The target was a bacterial peptidase M23 domain-containing protein.

Target sequence: MSLFSDYLKTLSHVNDLGKGQKVEWLFHCGMLFSSKDKWWGDFKFRHCAHEGMDITYFRTYPDEMQCFDDSIKVPAMDDGIIVNICDDFLGKTLVVEHKNSNHFNSRILFIYAHIIPEKGLKTGHSIQKKEIVARVGDTHKNPLLPPHLHFSCFEVPQQIQSENLNWNLFSKSREVNLIHPVFL

Starting minibinder: MRGRRISIYLEEDDDDDDDDLVLHVTLYNSDDDDDDDDEQRVEFRNGEPIESAEMSDSDWQLVSSFASAFLQ

Here is the predicted structure of the unmutated complex.
């Protein structure tokens, strides 16, 4: 079982989404890594290929399809350290370095975006697997886009300072390698 | 939900000696001319498809790529 599929199980468990039933996750193709399609608004093209996976739609038989709201807890995928907290278009982003990054001259970073960090959480804090680190942010100021978790994985050069690990870097720099988060 | 979609449903087999995972993948094509009944289902056990609908090569590539990420 992949790290991402384990994460979806954790996400459903900590939020009791299935209420004892198995959870079916639904993805518009525009929610998938590398997609050039929007899954909201006019459903036309994104400016850039999608940097990660968007997660919001789920259901349990026989219930109707549901999406996230701002009560959804965001657990940590693994043990790690918060290396930055930065702004994104819809809220905040947690930048996390999980244990056992064995890359020469590079860092593997895990991104939890469009969230509200748990109170008191700061850069430098150690976090444990399944620890609740955030809640999904509401999108009342952008009603065409439902609340969702955006999850990315990036490889960056080791010399980049933590305060520069933000979306100006991730969306624009040629030195950042996008990693498919589902193949972790 | 609007547009072309893919869903996953992971089922754990609770039998004593069969701790296998069954992955159900469904591709929805709600924007087709024939409307709401256009779904294609594939089941994977131990990384191998058990049942599959007739699929175009591009549909199969999407489904199998997506499924392989969850299986290994």
């Amino acid at each position: 079982m992949s790290l991402f599929s384990d994460y979806l199980k954790t996400l459903s468990h900590v939020n009791d989404l299935g209420k004892g039933q198995k959870v079916e996750w639904l993805f518009h193709c525009g929610m998938l890594f590398s997609s050039k399609d929007k899954w909201w608004g006019d459903f036309k093209f994104r400016h850039c290929a999608h940097e990660g996976m968007d997660i919001t739609y789920f259901r349990t038989y026989p219930d109707e399809m549901q999406c996230f709201d701002d009560s959804i807890k965001v657990p940590a995928m693994d043990d790690g350290i918060i290396v930055n907290i930065c702004d994104d278009f819809l809220g905040k982003t947690l930048v996390v370095e999980h244990k056992n990054s064995n890359h020469f001259n590079s860092r593997i970073l895990f991104i939890y975006a469009h969230i509200i960090p748990e109170k008191g959480l700061k850069t430098g804090h150690s976090i444990q697997k399944k620890e609740i680190v955030a809640r999904v942010g509401d999108t009342h100021k952008n009603p065409l886009l439902p609340p969702h978790l955006h999850f990315s994985c990036f490889e960056v050069p080791q010399q980049i300072q933590s305060e520069n690990l933000n979306w100006n870097l991730f969306s624009k720099s040629r030195e950042v390698n996008l990693i498919h988060p589902v193949f972790l | 939900m609007r547009g072309r979609r893919i869903s996953i449903y992971l089922e754990e087999d609770d039998d004593d000696d069969d701790d296998d995972l069954v992955l159900h993948v469904t591709l929805y094509n709600s924007d087709d001319d024939d409307d709401d009944d256009d779904e294609q289902r594939v089941e994977f056990r131990n990384g191998e498809p058990i049942e599959s609908a007739e699929m175009s090569d591009s549909d199969w590539q999407l489904v199998s790529s997506f499924a392989s990420a969850f299986l290994q």

All structures and binding changes described here were computed, not measured in the lab.

The first design, I6F+F66Q, was expected to reduce affinity. In the starting template, binder I6 made a backbone hydrogen bond with target F27, while helix residue F66 lay against target F27 and L32. The edited binder could not be placed with confidence. Putting polar glutamine on that greasy patch may have been costly, though the replacements were not separated.

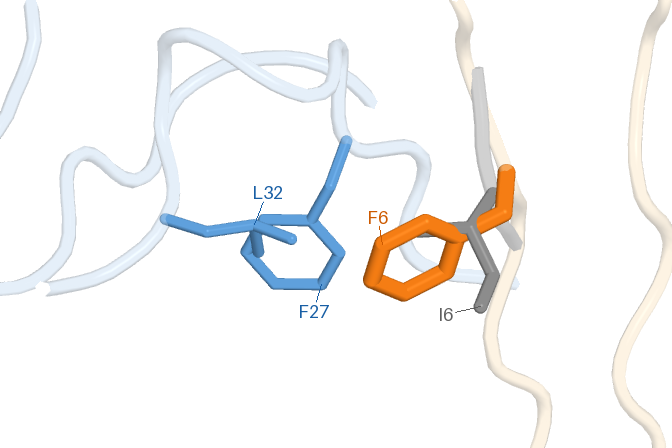
I6F near target F27 and L32, with the old side chain gray, the new one orange and target residues blue. Dashes in these pictures mark polar contacts in a single prediction; the text counts only contacts that most of the models share.

With I6F+Y9W+E12D, predicted binding was essentially unchanged. F6 kept the backbone bond and added side-chain contact with target F27 and L32, which cast more suspicion on F66Q in the previous design. Along the same strand, W9 still touched target K22 but lost E24, and D12 preserved the salt bridge to target K9.

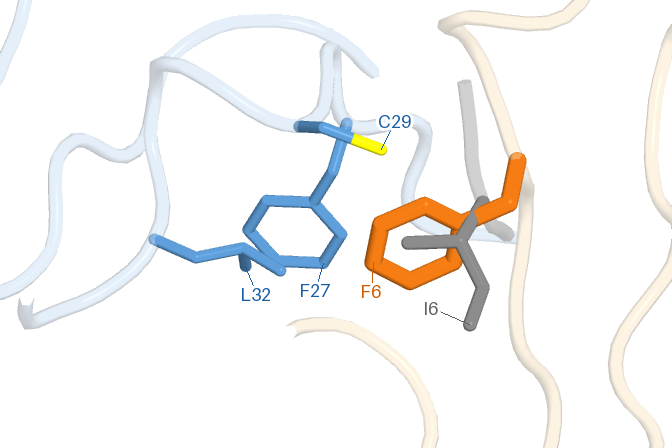
I6F beside target F27, C29 and L32.

R4L+L71P was inferior by the score. Binder loop residue R4 had rested against target C29 and hydrogen-bonded to its backbone, whereas L71 only grazed target M1. No reliable complex emerged. Proline may have distorted the end of the binder's helix, or the loop may have needed its arginine.

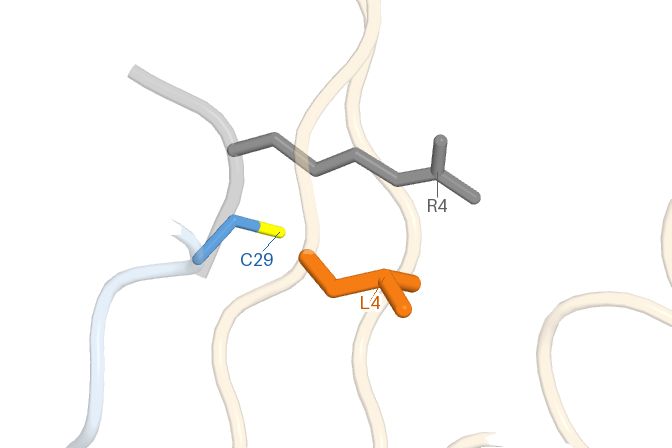
R4L next to target C29.

L10Y+F70L left predicted affinity about where it was. On the first strand, Y10 gave up leucine's contact with target M1. In the helix, F70 had touched target F4, S5, L8 and V182; the smaller L70 kept V182 and formed backbone hydrogen bonds with target S2 and S5, perhaps offsetting the lost packing.

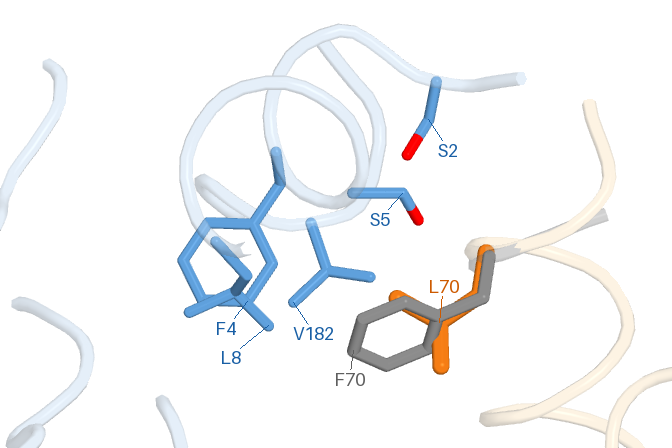
F70L among target S2, F4, S5, L8 and V182.

I8G+E11D was expected to enhance affinity greatly, and became the template. G8 retained isoleucine's backbone bond to target W25, and D11, like E11, only brushed target K22. The binder's helix actually lost contacts with target F4, V182 and F183, so the contacts did not explain the gain. Removing a bulky side chain may have let the strand settle more comfortably against the target.

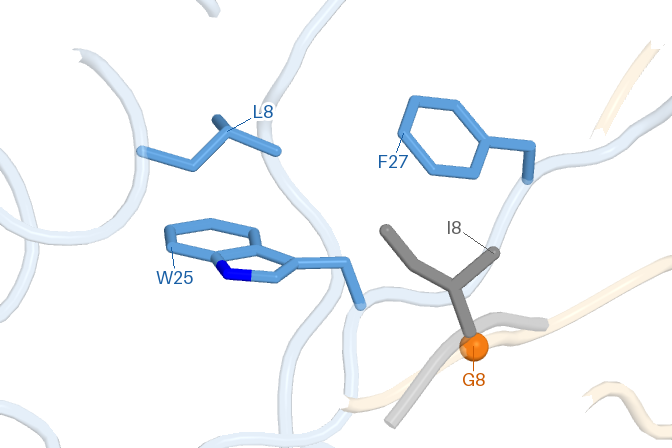
I8G with target L8, W25 and F27.

Predicted binding fell sharply with L10V+Y28I. Binder L10 had touched target M1, and Y28, on the second strand, had lain against target L26 and hydrogen-bonded to R59. The new binding arrangement was uncertain. Isoleucine could not supply tyrosine's hydrogen bond, and valine had less reach than leucine, so either might have mattered.

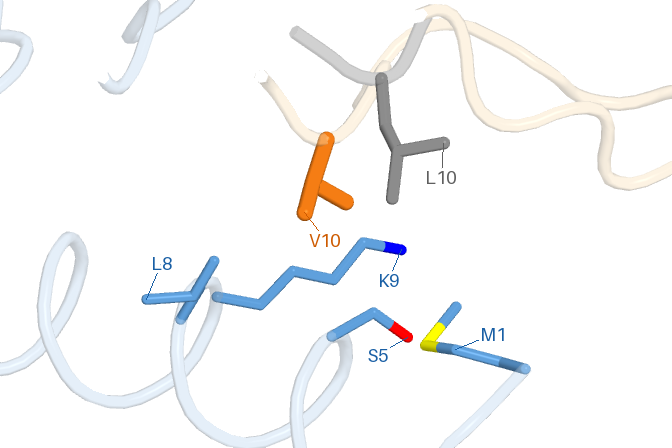
L10V near target M1, S5, L8 and K9.

Y28V+L62F was also expected to hurt badly, and gave no trustworthy pose. It removed the same tyrosine from target L26 and R59, and enlarged binder L62, a helix residue touching target C29. Two large losses now shared the removal of Y28, suggesting that its ring mattered, although phenylalanine could also have crowded the interface.

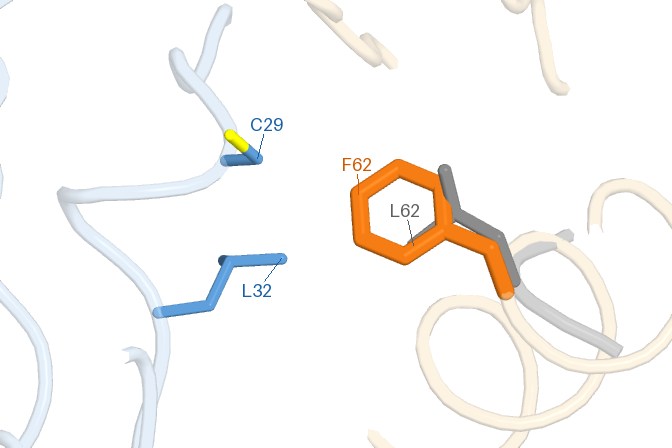
L62F beside target C29 and L32.

F70I+L71M proved far inferior by the score. In the template, binder F70 touched target S5 and L8 and made backbone bonds with S2 and S5, while L71 hardly reached the target. The model could not settle on a complex. Isoleucine branches close to the backbone and may have fitted this helix end less well than leucine had, but L71M could not be excluded.

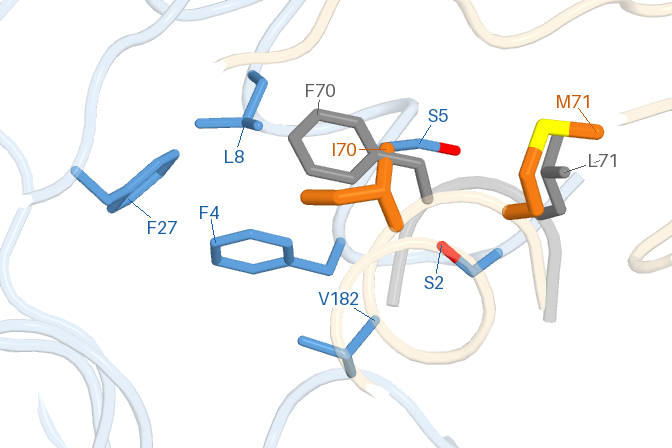
F70I+L71M with target S2, F4, S5, L8, F27 and V182.

For T26K+L62M+A69G, predicted binding was greatly reduced. Binder T26 had only skimmed target E24, L62 had met target C29, and A69 had touched target V182 and made a backbone bond to S2. With no dependable structure, the cause stayed open, though glycine both removes a nonpolar contact and tends to loosen helices.

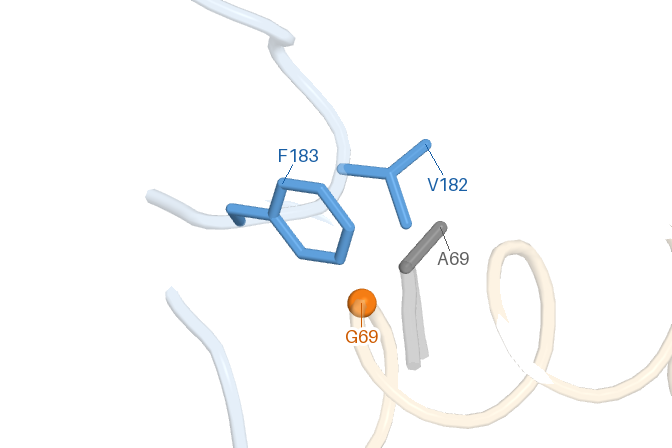
A69G near target V182 and F183.

E12A+A69V made no appreciable difference to the score. A12 lost the salt bridge to target K9, while V69 kept alanine's contacts and reached target F4 and M53 as well. A gain in nonpolar packing may have balanced the lost charge pair, or both may have been minor.

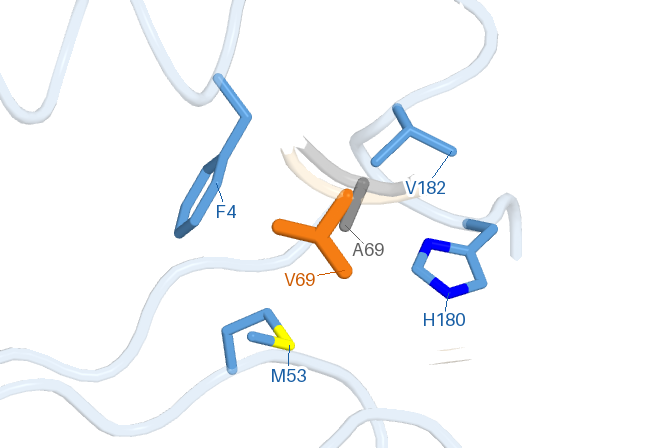
A69V facing target F4, M53, H180 and V182.

G8A+A69I was expected to help, and was carried forward. A8 held the backbone bond to target W25. I69 extended alanine's reach from target V182 to F4 and M53, and binder F70 shifted its packing from target S5 to F4. Fuller occupation of this hydrophobic patch was a plausible reason, although valine had reached the same residues without a net gain.

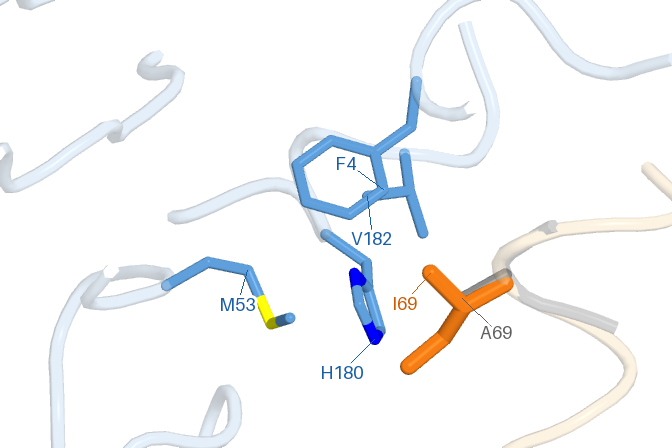
A69I facing target F4, M53, H180 and V182.

F70Y+Q72N brought a large drop in predicted affinity. Binder F70 had touched target F4 and made backbone bonds with S2 and S5, but Y70 made only glancing contacts. Terminal N72 settled against target F183, and binder D11 gained a salt bridge to target K22. These additions apparently did not compensate for the looser helix end.

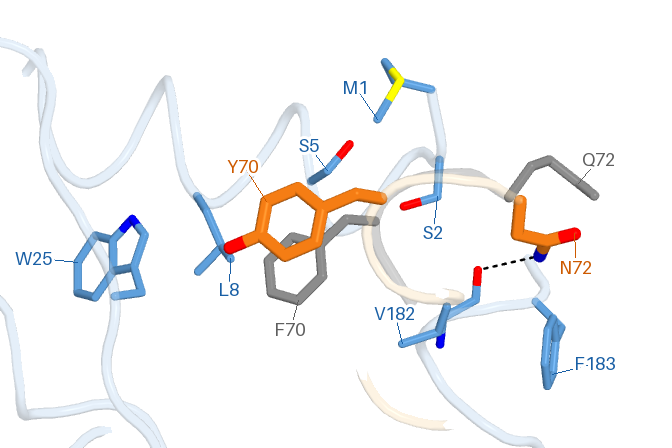
F70Y+Q72N among target M1, S2, S5, L8, W25, V182 and F183.

With I6V+A8G+F70Y, predicted binding improved, and this design became the template. V6 and G8 kept their backbone bonds to target F27 and W25. Y70 traded phenylalanine's contacts for packing against target S5, binder I69 gained target S5 and F27, and binder L10 added a backbone bond to target K22. Binder Y9 lost target K22, F66 lost target L32, and Y28 lost its bond to target R59, suggesting that this bond was dispensable. The smaller strand residues may have made room for the helix to sit differently, which could explain why tyrosine was accommodated this time.

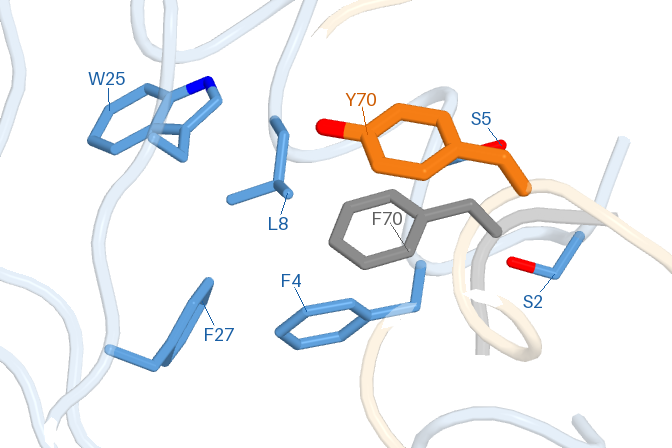
F70Y with target S2, F4, S5, L8, W25 and F27.

M1L+Q72N was expected neither to help nor to hurt. At the binder's N-terminus, L1 met target C29, where methionine had only grazed target F43. At the other end, N72 moved from target S2 to F183, while binder S68 lost F183 and I69 gained target V182. The neutral result hinted that Q72N had not driven the earlier drop.

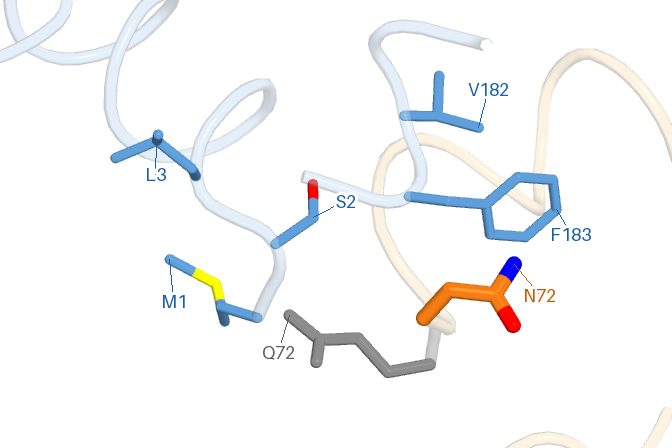
Q72N near target M1, S2, L3, V182 and F183.

The score was similarly unmoved by S68A+Q72N. Helix residue A68 lost serine's contact with target F183. N72 picked it up in place of target S2 and hydrogen-bonded to the backbones of target M1 and V182. Bonds made by a flexible tail may have been worth little, since water competes for them.

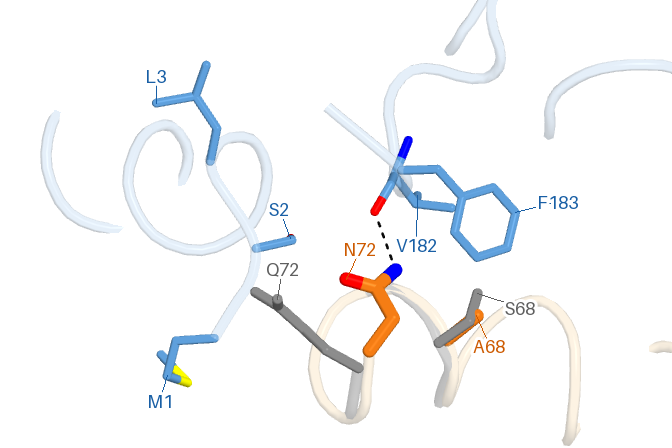
Q72N+S68A with target M1, S2, L3, V182 and F183.

S65A+S68A left predicted binding much the same. Both replacements removed hydroxyls from the binder's helix: A65 remained at the fringe of target L32, and A68 kept serine's contact with target F183. Binder L10 lost target M1. Neither serine had hydrogen-bonded to the target, which probably made alanine an easy substitute.

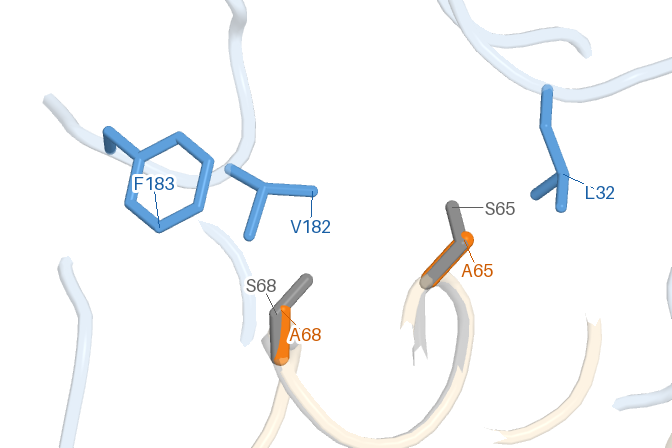
S68A+S65A near target L32, V182 and F183.

L62I+F66M scored about level with the template. I62 still met target C29 and M66 still met target F27, suggesting that other hydrophobic side chains could serve at these helix positions. Elsewhere, binder L10 lost its bond to target K22 and binder R41 approached the like-charged target R59, with no evident net cost.

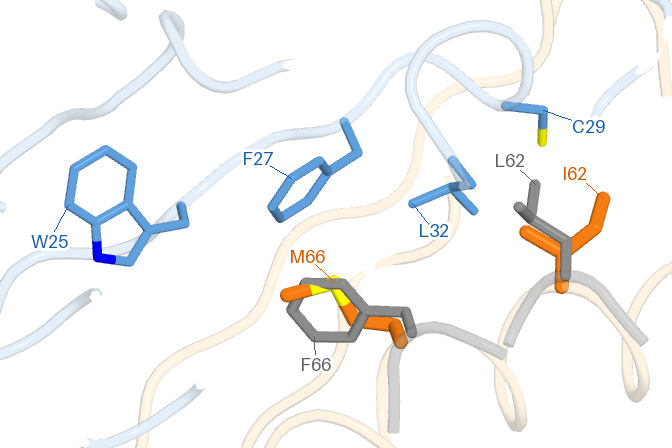
F66M+L62I beside target W25, F27, C29 and L32.

The best design overall was the template produced by I6V+A8G+F70Y. It differed from the start by I6V+I8G+E11D+A69I+F70Y, had a confidently modelled interface, and was predicted to bind far better.

Final sequence: MRGRRVSGYLDEDDDDDDDDLVLHVTLYNSDDDDDDDDEQRVEFRNGEPIESAEMSDSDWQLVSSFASIYLQ

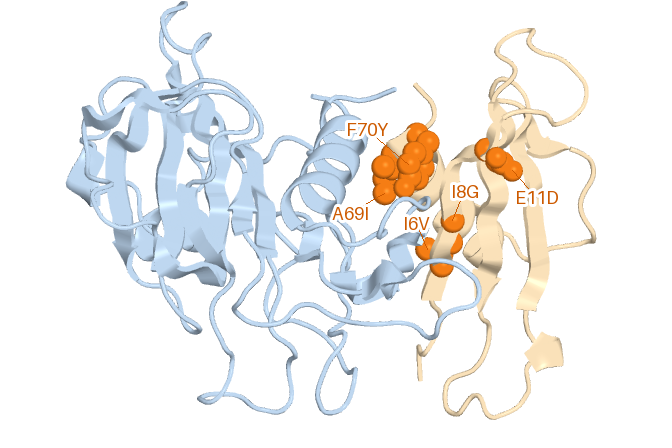
The final complex, with the target pale blue, the binder pale orange and side chains that differ from the start as orange spheres.

For this target, the predictions favored a binder strand paired with the target's own, through backbone bonds from binder positions 4, 6 and 8 to target C29, F27 and W25. The best design had valine at 6, and every improvement had glycine or alanine at 8. Binder R5, S7 and Y9 covered target H28, L26 and E24, with S7 hydrogen-bonding to E24 and L10 reaching target M1 and K22. Keeping Y28 against target L26 also looked prudent.

On the binder's helix, the predictions favored hydrophobic residues at 62 and 66, facing target C29 and F27, and isoleucine at 69, near target F4. Position 70 depended on its surroundings, with tyrosine faring well alongside V6 and G8. Positions 1, 65, 68 and 72 tolerated the replacements tried, and extra contacts at the termini brought no predicted gain.

The replacements to treat warily were a small branched residue at 28, phenylalanine at 62, glutamine at 66, glycine at 69, isoleucine at 70, proline at 71 and loss of R4. Each accompanied reduced predicted binding, although none was tested alone.